Sequence edits in a minibinder against a YdhG-like protein

The target was a YdhG-like domain-containing protein from Actinomycetota.

Target sequence: MDCTMTDDPFSAFLTKVRDDAEATVTALDATIRQATELDRAIKWGKLTYAVNGDFHHWICATSVSKTTVTVTFHFGGLLADPDHAFRQGSSAFLRMLDFTTPESIDADLVSRMVTAAVERLDYFTAHWKEISSGAMAPSAP

Starting minibinder sequence: GPMDRIKEYLKDDPEMLESFKAVLISFDEKDKEKIKRIALSLLKKNNGDLKAFAEDMDKVDFQ

Predicted starting complex, target first:
């Protein structure tokens, strides 16, 4: 067992990221937590946010690469994104927002997406299998 | 490849597969291959016990 991490997941995460990402991670954490009350934990190298400790159905998570800070929304594909802000990979559900500086953060956008994700958590949990298999089209958010 | 084998191990837990894909997003391609090999090694070590795999993944240093 490795006990070198602090009890505060945010502080522990900051000890692991490059120095020039710390301000961006900090600003994102403040924005995400102001949108709604969420539990935090480090899961698989990411600062992960969940409702009522349900990290299996996490809301979003912050990760840091060499060049960017990324917030990944677990079921971002179920959220309204009329301005096409999300980056998408091959996943039906995963969506990403990328940032390089605290000034690049669109706090209203991040707050809206976190709030929307929390509001759609029960829908995702109830229907992800049917949507994933094609048996059900997702309802409009 | 290692991703196909990971998908086979995780076929009955697609939410965990999505969480693993989310790990890969923050890495460039060469580092993604390293992470995939670590994950596959942990899946093999745990003989497909996904709870044990997830606990081991929580301990990996993803720097």
């Amino acid at each position: 067992m490795d006990c070198t991490m602090t009890d505060d997941p945010f502080s522990a995460f900051l000890t692991k990221v490059r120095d020039d990402a710390e301000a961006t991670v900090t600003a994102l954490d403040a924005t995400i937590r102001q949108a709604t009350e969420l539990d935090r934990a480090i899961k698989w190298g990411k600062l992960t946010y969940a409702v009522n400790g349900d990290f299996h159905h996490w809301i979003c998570a912050t990760s840091v690469s060499k060049t960017t800070v990324t917030v990944t929304f677990h079921f971002g594909g179920l959220l309204a994104d009329p301005d096409h802000a999300f980056r998408q990979g091959s996943s039906a559900f995963l969506r990403m927002l990328d940032f390089t500086t605290p000034e690049s953060i669109d706090a209203d956008l991040v707050s809206r997406m976190v709030t929307a994700a929390v509001e759609r958590l029960d829908y995702f949990t109830a229907h992800w299998k049917e949507i994933s298999s094609g048996a059900m089209a997702p309802s409009a958010p | 490849g290692p991703m196909d084998r990971i998908k086979e191990y995780l076929k009955d837990d697609p939410e965990m597969l999505e969480s693993f894909k989310a790990v890969l997003i923050s890495f460039d391609e060469k580092d993604k291959e390293k992470i995939k090999r670590i994950a596959l090694s942990l899946l093999k070590k745990n003989n497909g016990d996904l709870k044990a795999f997830a606990e081991d993944m929580d301990k990996v240093d993803f720097q």

All structures and binding outcomes described here were computed, and experiments would be needed to confirm them.

The first variant carried E15Q in helix 2 of the binder, where E15 hydrogen-bonded to target H56, H57 and W128 and lay against H56 and W128. It came out ahead of the starting design in the prediction and became the reference, the design on which further edits were made. Q15 kept these contacts except the hydrogen bond to W128, and binder D28 gained a salt bridge to target K66. This cluster of aromatic rings may prefer a neutral neighbour to a partly buried carboxylate.

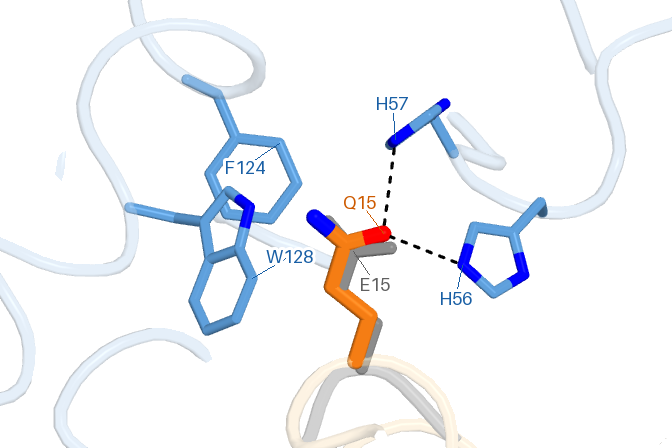
E15Q beside target H56, H57 and W128, with the old side chain in gray, the new one in orange and target residues in blue. In every panel, a dashed line is a polar contact in that particular model; the text counts only contacts that most of the models share.

E18R and I25A were made together in helix 2, where E18 hydrogen-bonded to target S91 and I25 rested on target M96. The variant ranked far lower than the reference. The binder could not be placed reliably, leaving no contacts to interpret. Either the charge reversal or the loss of hydrophobic bulk could have contributed.

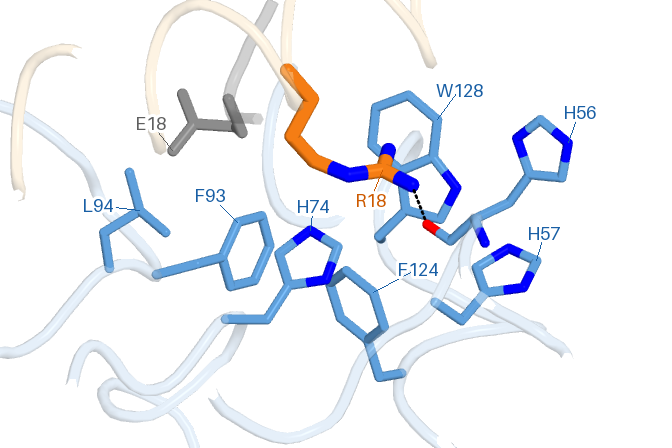
E18R, shown with target residues including H74, F93, L94 and W128.

E18K alone replaced the same glutamate, the partner of S91 in a target loop. This came out far behind in the prediction, again without a dependable placement. A basic residue at position 18 was thus enough to disrupt the model, possibly because positive charge is poorly accommodated there.

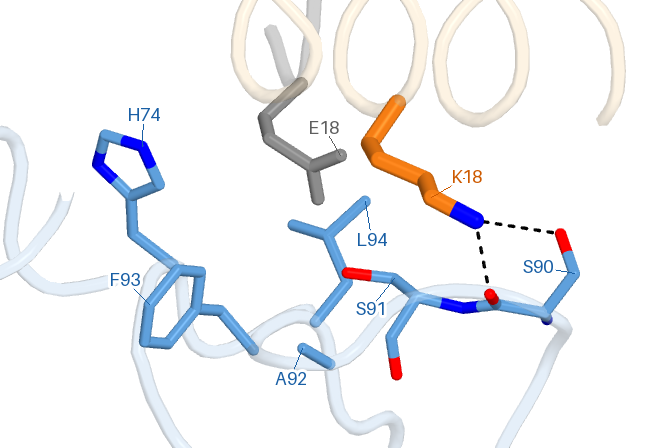
E18K near target H74, S91, F93 and L94.

Q15A shortened the binder glutamine that hydrogen-bonded to target H56 and H57 and touched H56 and W128. The modelled interface improved, and the edit was carried forward. A15 lay against H56, and its backbone formed a hydrogen bond to target H74, while binder M16 moved from target W44 to H56. A small side chain probably let the helix settle into this site, outweighing the lost side-chain hydrogen bonds.

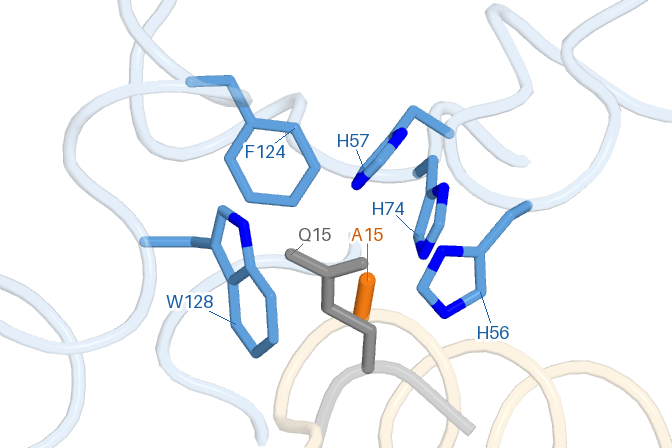
Q15A with target H56, H57, H74 and W128.

In helix 4 of the binder, F53L replaced a phenylalanine that packed against W44, a loop residue of the target. The modelled interface deteriorated sharply. L53 made no consistent contact with the target, although binder M16 and F20 now reached W44. Leucine is also hydrophobic, but apparently lacked the reach and broad face needed to cover the tryptophan from this position.

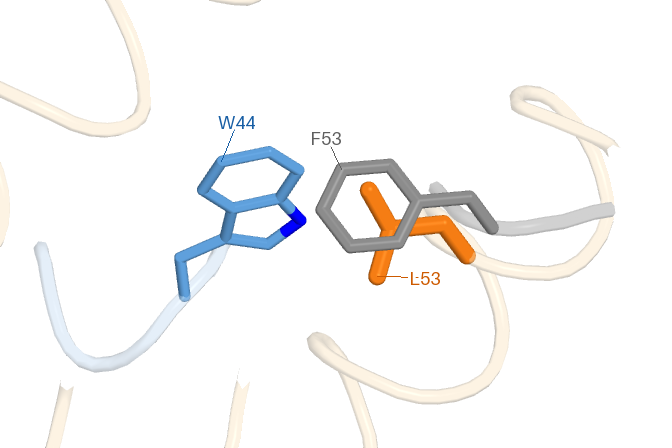
F53L beside target W44.

E18Y put an aromatic ring in place of the binder glutamate, which in the current reference hydrogen-bonded to target S91 and touched F93 and L94. The variant ranked lower. Y18 packed against target F93, L94 and W128 but made no bond to S91, suggesting that this polar contact was worth more than added aromatic packing.

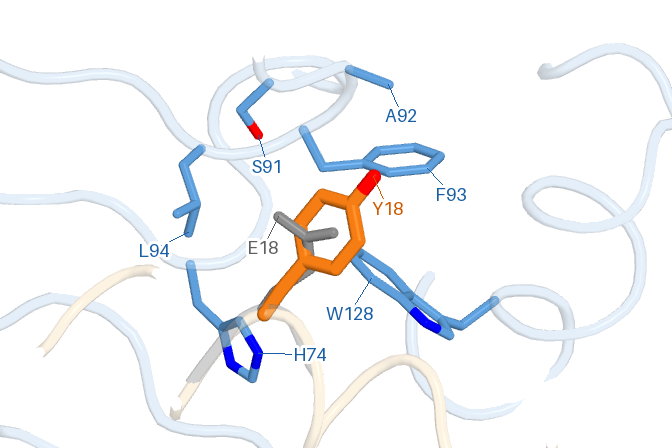
E18Y among target S91, F93, L94 and W128.

V23W enlarged a valine in binder helix 2 that sat against target W44. In the prediction it fell behind the reference. W23 still touched W44, but binder D58 exchanged its hydrogen bond to the W44 side chain for one to the backbone. Binder F62 also lost contact with W44, as did binder I25 with target T72. The large indole probably crowded the side chains already gathered around the target tryptophan.

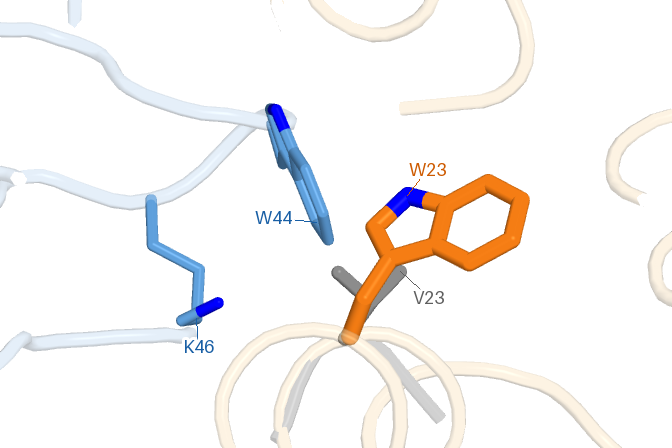
V23W with target W44 and K46.

The next variant combined K21Q and I25L in helix 2. Binder K21 only grazed target L94, whereas I25 lay on the target strand residues T72 and M96. The modelled interface deteriorated. Q21 made marginal contact with target S91 and L94, L25 kept M96 but lost T72, and binder M16 regained target W44. The branching of isoleucine may fit this surface better, although the two edits were not tested separately.

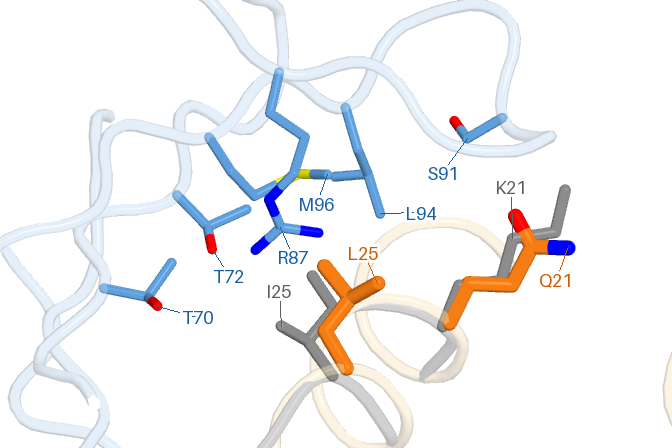
K21Q and I25L near target T72, S91, L94 and M96.

Q63A trimmed the C-terminal residue of the binder, which brushed target K16. The ranking was essentially unchanged, and the reference was retained. A63 had no lasting contact with the target, so the original glancing contact probably contributed little.

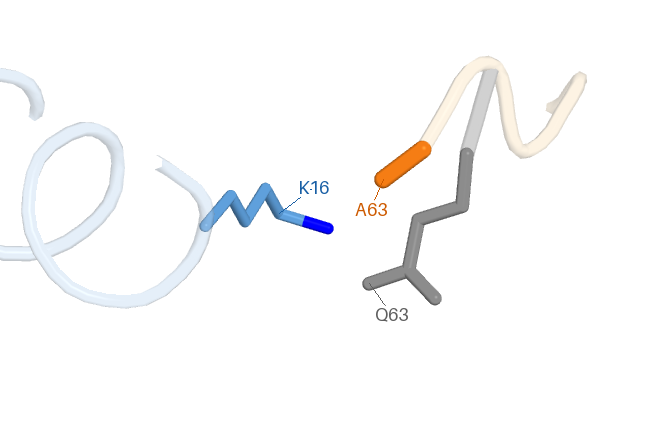
Q63A and target K16.

K21L and A22E altered adjacent positions in binder helix 2. K21 lay at the fringe of the interface by target L94, and A22 was tucked against target W58 and L94. The pair came out far behind in the prediction. Neither new residue held a stable contact, and the contacts of binder A15 with target H74, M16 with H56 and I25 with T72 disappeared. A larger, charged side chain in the hydrophobic space of A22 was a plausible cause, but an effect of K21L could not be excluded.

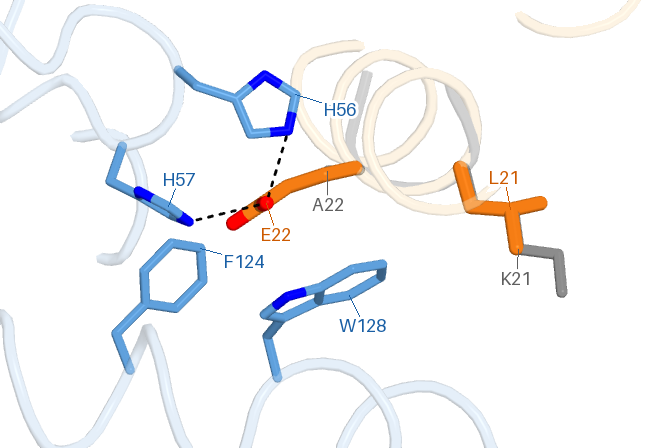
K21L and A22E, with the old binder superimposed on the new pose and target H56, H57, F124 and W128 drawn.

S26D in helix 2 was paired with F62Y in the binder's C-terminal loop. S26 had touched target S65, and F62 had rested on target W44 and G45. This variant ranked higher, and both edits entered the reference. D26 formed a salt bridge to target K46 and a hydrogen bond to target S63, while Y62 kept the contacts of phenylalanine. New hydrogen bonds also joined the backbone of binder A22 to K46, and binder D58 to the backbone of W44. Charge pairing with K46 offered the likeliest explanation, though neither edit was made alone.

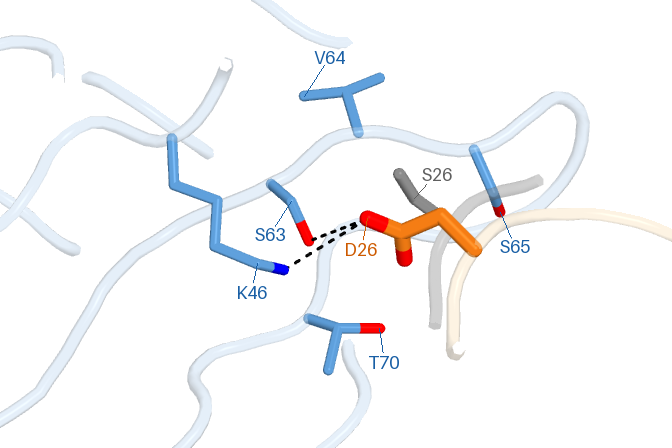
S26D with target K46, S63 and S65.

D58E lengthened an aspartate in binder helix 4 that formed a salt bridge to target K43 and hydrogen bonds to the backbone and side chain of target W44. The prediction was about level with the reference, and aspartate was kept. E58 preserved both bonds to W44 and packed against K43 and W44 without the salt bridge. The hydrogen bonds may therefore matter more here than the ion pair.

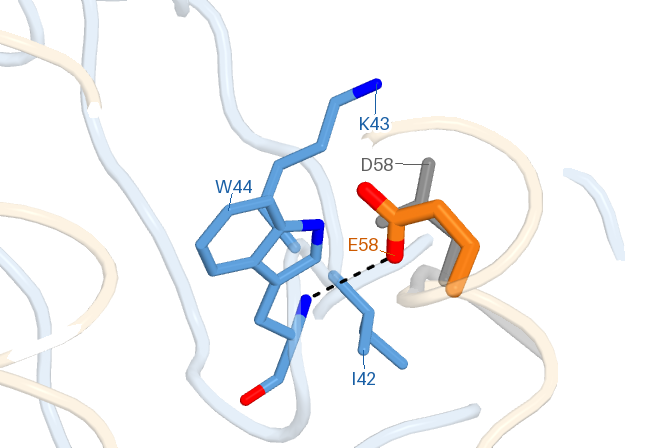
D58E beside target I42, K43 and W44.

S19E and M57V changed two binder residues that touched target W44, from helices 2 and 4 respectively. S19 also hydrogen-bonded to target W58 and H74. The result ranked far lower, and no trustworthy binding geometry emerged. Glutamate may have been too large for the serine's site, or valine too short to replace methionine, but their effects could not be separated.

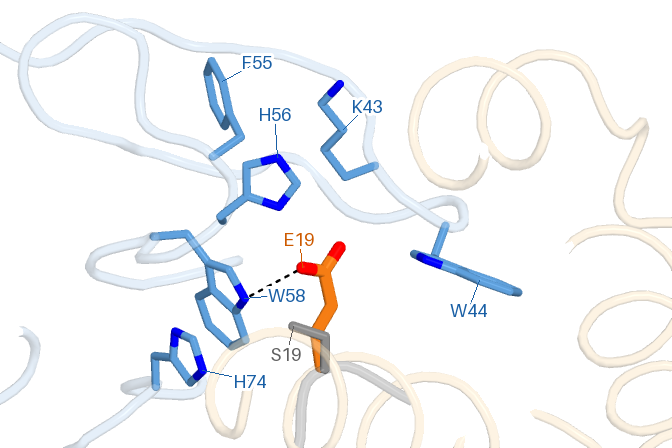
S19E with target W44, H56, W58 and H74.

D12R and Q63D altered the charge of two binder loop positions. D12 hydrogen-bonded through its backbone to target K129, and Q63 lightly touched target K16. The modelled interface neither improved nor deteriorated appreciably, and the edits were not adopted. Both contacts persisted, consistent with interactions that depended little on the side chains.

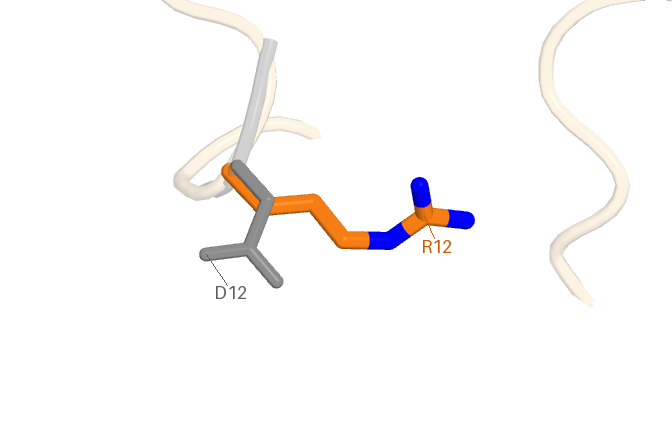
D12R, with no target residue near enough to be drawn.

D58I placed a hydrophobic side chain where the binder aspartate had paired with target K43 and hydrogen-bonded to W44. A large deterioration of the modelled interface followed. The binder shifted, with I58 lying against target F55 and H56 and bonding to K43 through its backbone. Binder D13 lost its hydrogen bond to H56, and binder P14 left target W128 and K129, while new contacts formed with target S91 and K46. Together with D58E, this suggested that polar bonds from position 58 to W44 helped set the orientation of the whole binder.

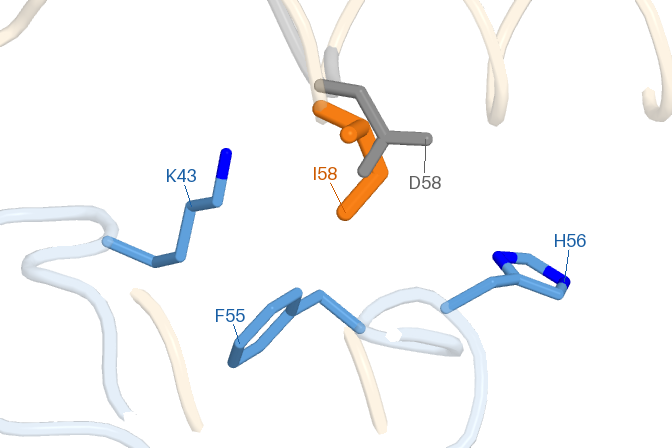
D58I near target K43, F55 and H56, with the old binder superimposed on the new pose.

V23Y substituted tyrosine for the binder valine adjoining target W44. It came out behind in the prediction. Y23 still met W44, and binder F20 joined it, but binder D58 lost its salt bridge to target K43 and its bond to the W44 side chain. Binder I25 also parted from target T72. As with V23W, a large ring seemed to disturb the surrounding contacts.

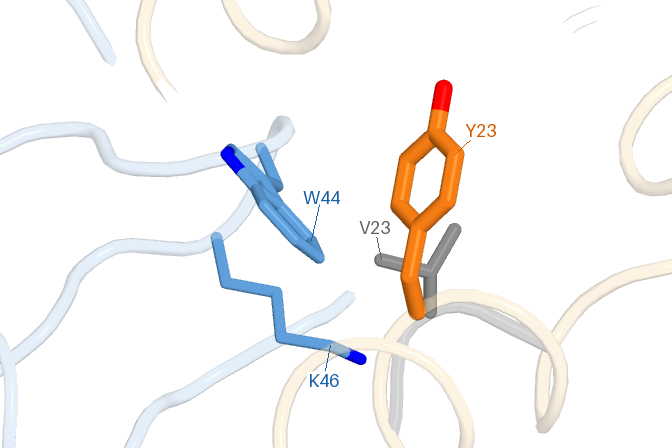
V23Y with target W44 and K46.

D12K reversed the charge of the binder loop residue whose backbone bonded to target K129. The variant ranked about the same as the reference, which was left unchanged. K12 kept the bond, as R12 had, presumably because a main-chain contact can be made with many different side chains.

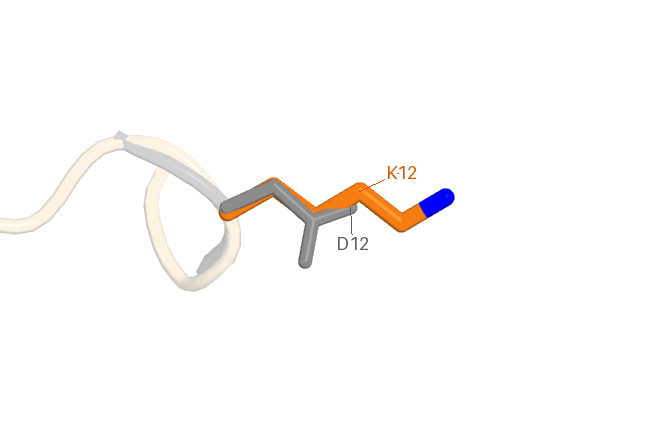
D12K, with no target residue within drawing distance.

E18Q removed the charge from the binder glutamate, which at this stage hydrogen-bonded to target S91 and touched F93 and W128. There was no clear change in the prediction, and glutamate was retained. Q18 kept S91 and W128 but not F93, and binder P14 lost contact with target S132. Given the results with lysine and tyrosine, the position appeared to need a suitably shaped partner for S91 more than a negative charge.

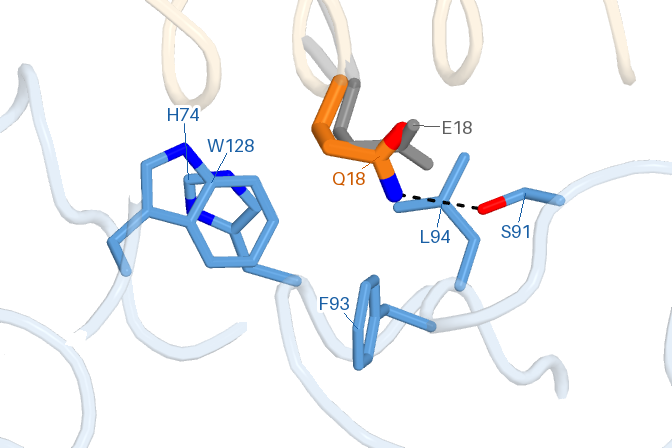
E18Q among target S91, F93, L94 and W128.

A15G removed the methyl group of the binder alanine, which lay against target H56 and W128 and bonded through its backbone to H74. The variant ranked lower. G15 kept the backbone bond but lost the packing against both rings, and glycine may also have weakened the helix. Alanine seemed to offer the best balance of small size and contact among the residues tried here.

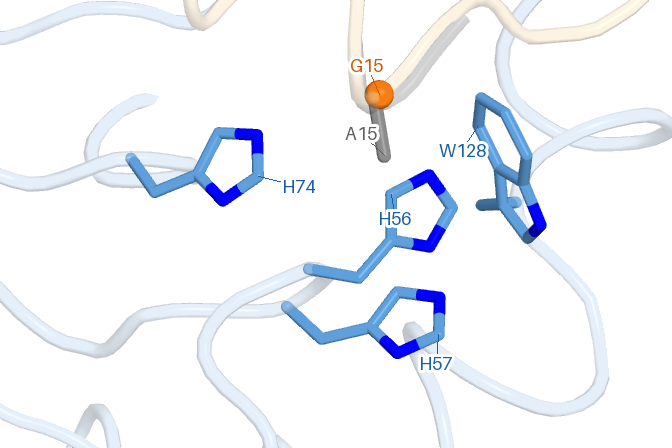
A15G with target H56, H57, H74 and W128.

The best design overall carried E15A (reached through E15Q and Q15A), S26D and F62Y. It ranked far higher than the starting design, and its interface was predicted with confidence.

Final minibinder sequence: GPMDRIKEYLKDDPAMLESFKAVLIDFDEKDKEKIKRIALSLLKKNNGDLKAFAEDMDKVDYQ

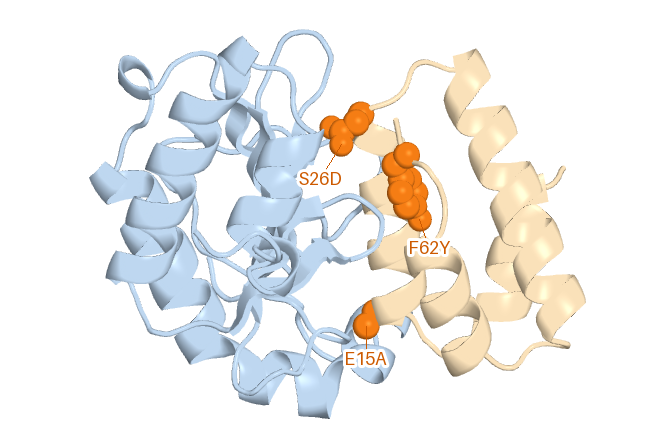
The final complex, with the target in pale blue, the binder in pale orange and side chains that differ from the start as orange spheres.

Overall, the predictions favored a binder that enclosed target W44 using helices 2 and 4 and the C-terminal loop. Binder M16, S19, V23, F53, M57 and Y62 all packed against it. Phenylalanine was strongly preferred to leucine at position 53, and compact valine to large aromatics at 23. Position 58 accepted aspartate or glutamate, both of which hydrogen-bonded to W44, whereas isoleucine was strongly disfavored.

Along helix 2, the predictions favored alanine at 15 against target H56 and W128, and glutamate or glutamine at 18 to bond with target S91. Glycine at 15 and basic residues or tyrosine at 18 were best avoided. Paired edits gave less certain support for small residues at 19 and 22, isoleucine at 25, methionine at 57, and aspartate at 26 facing target K46 and S63. Binder loop positions 12 and 63 tolerated the substitutions tried, with little effect on predicted binding.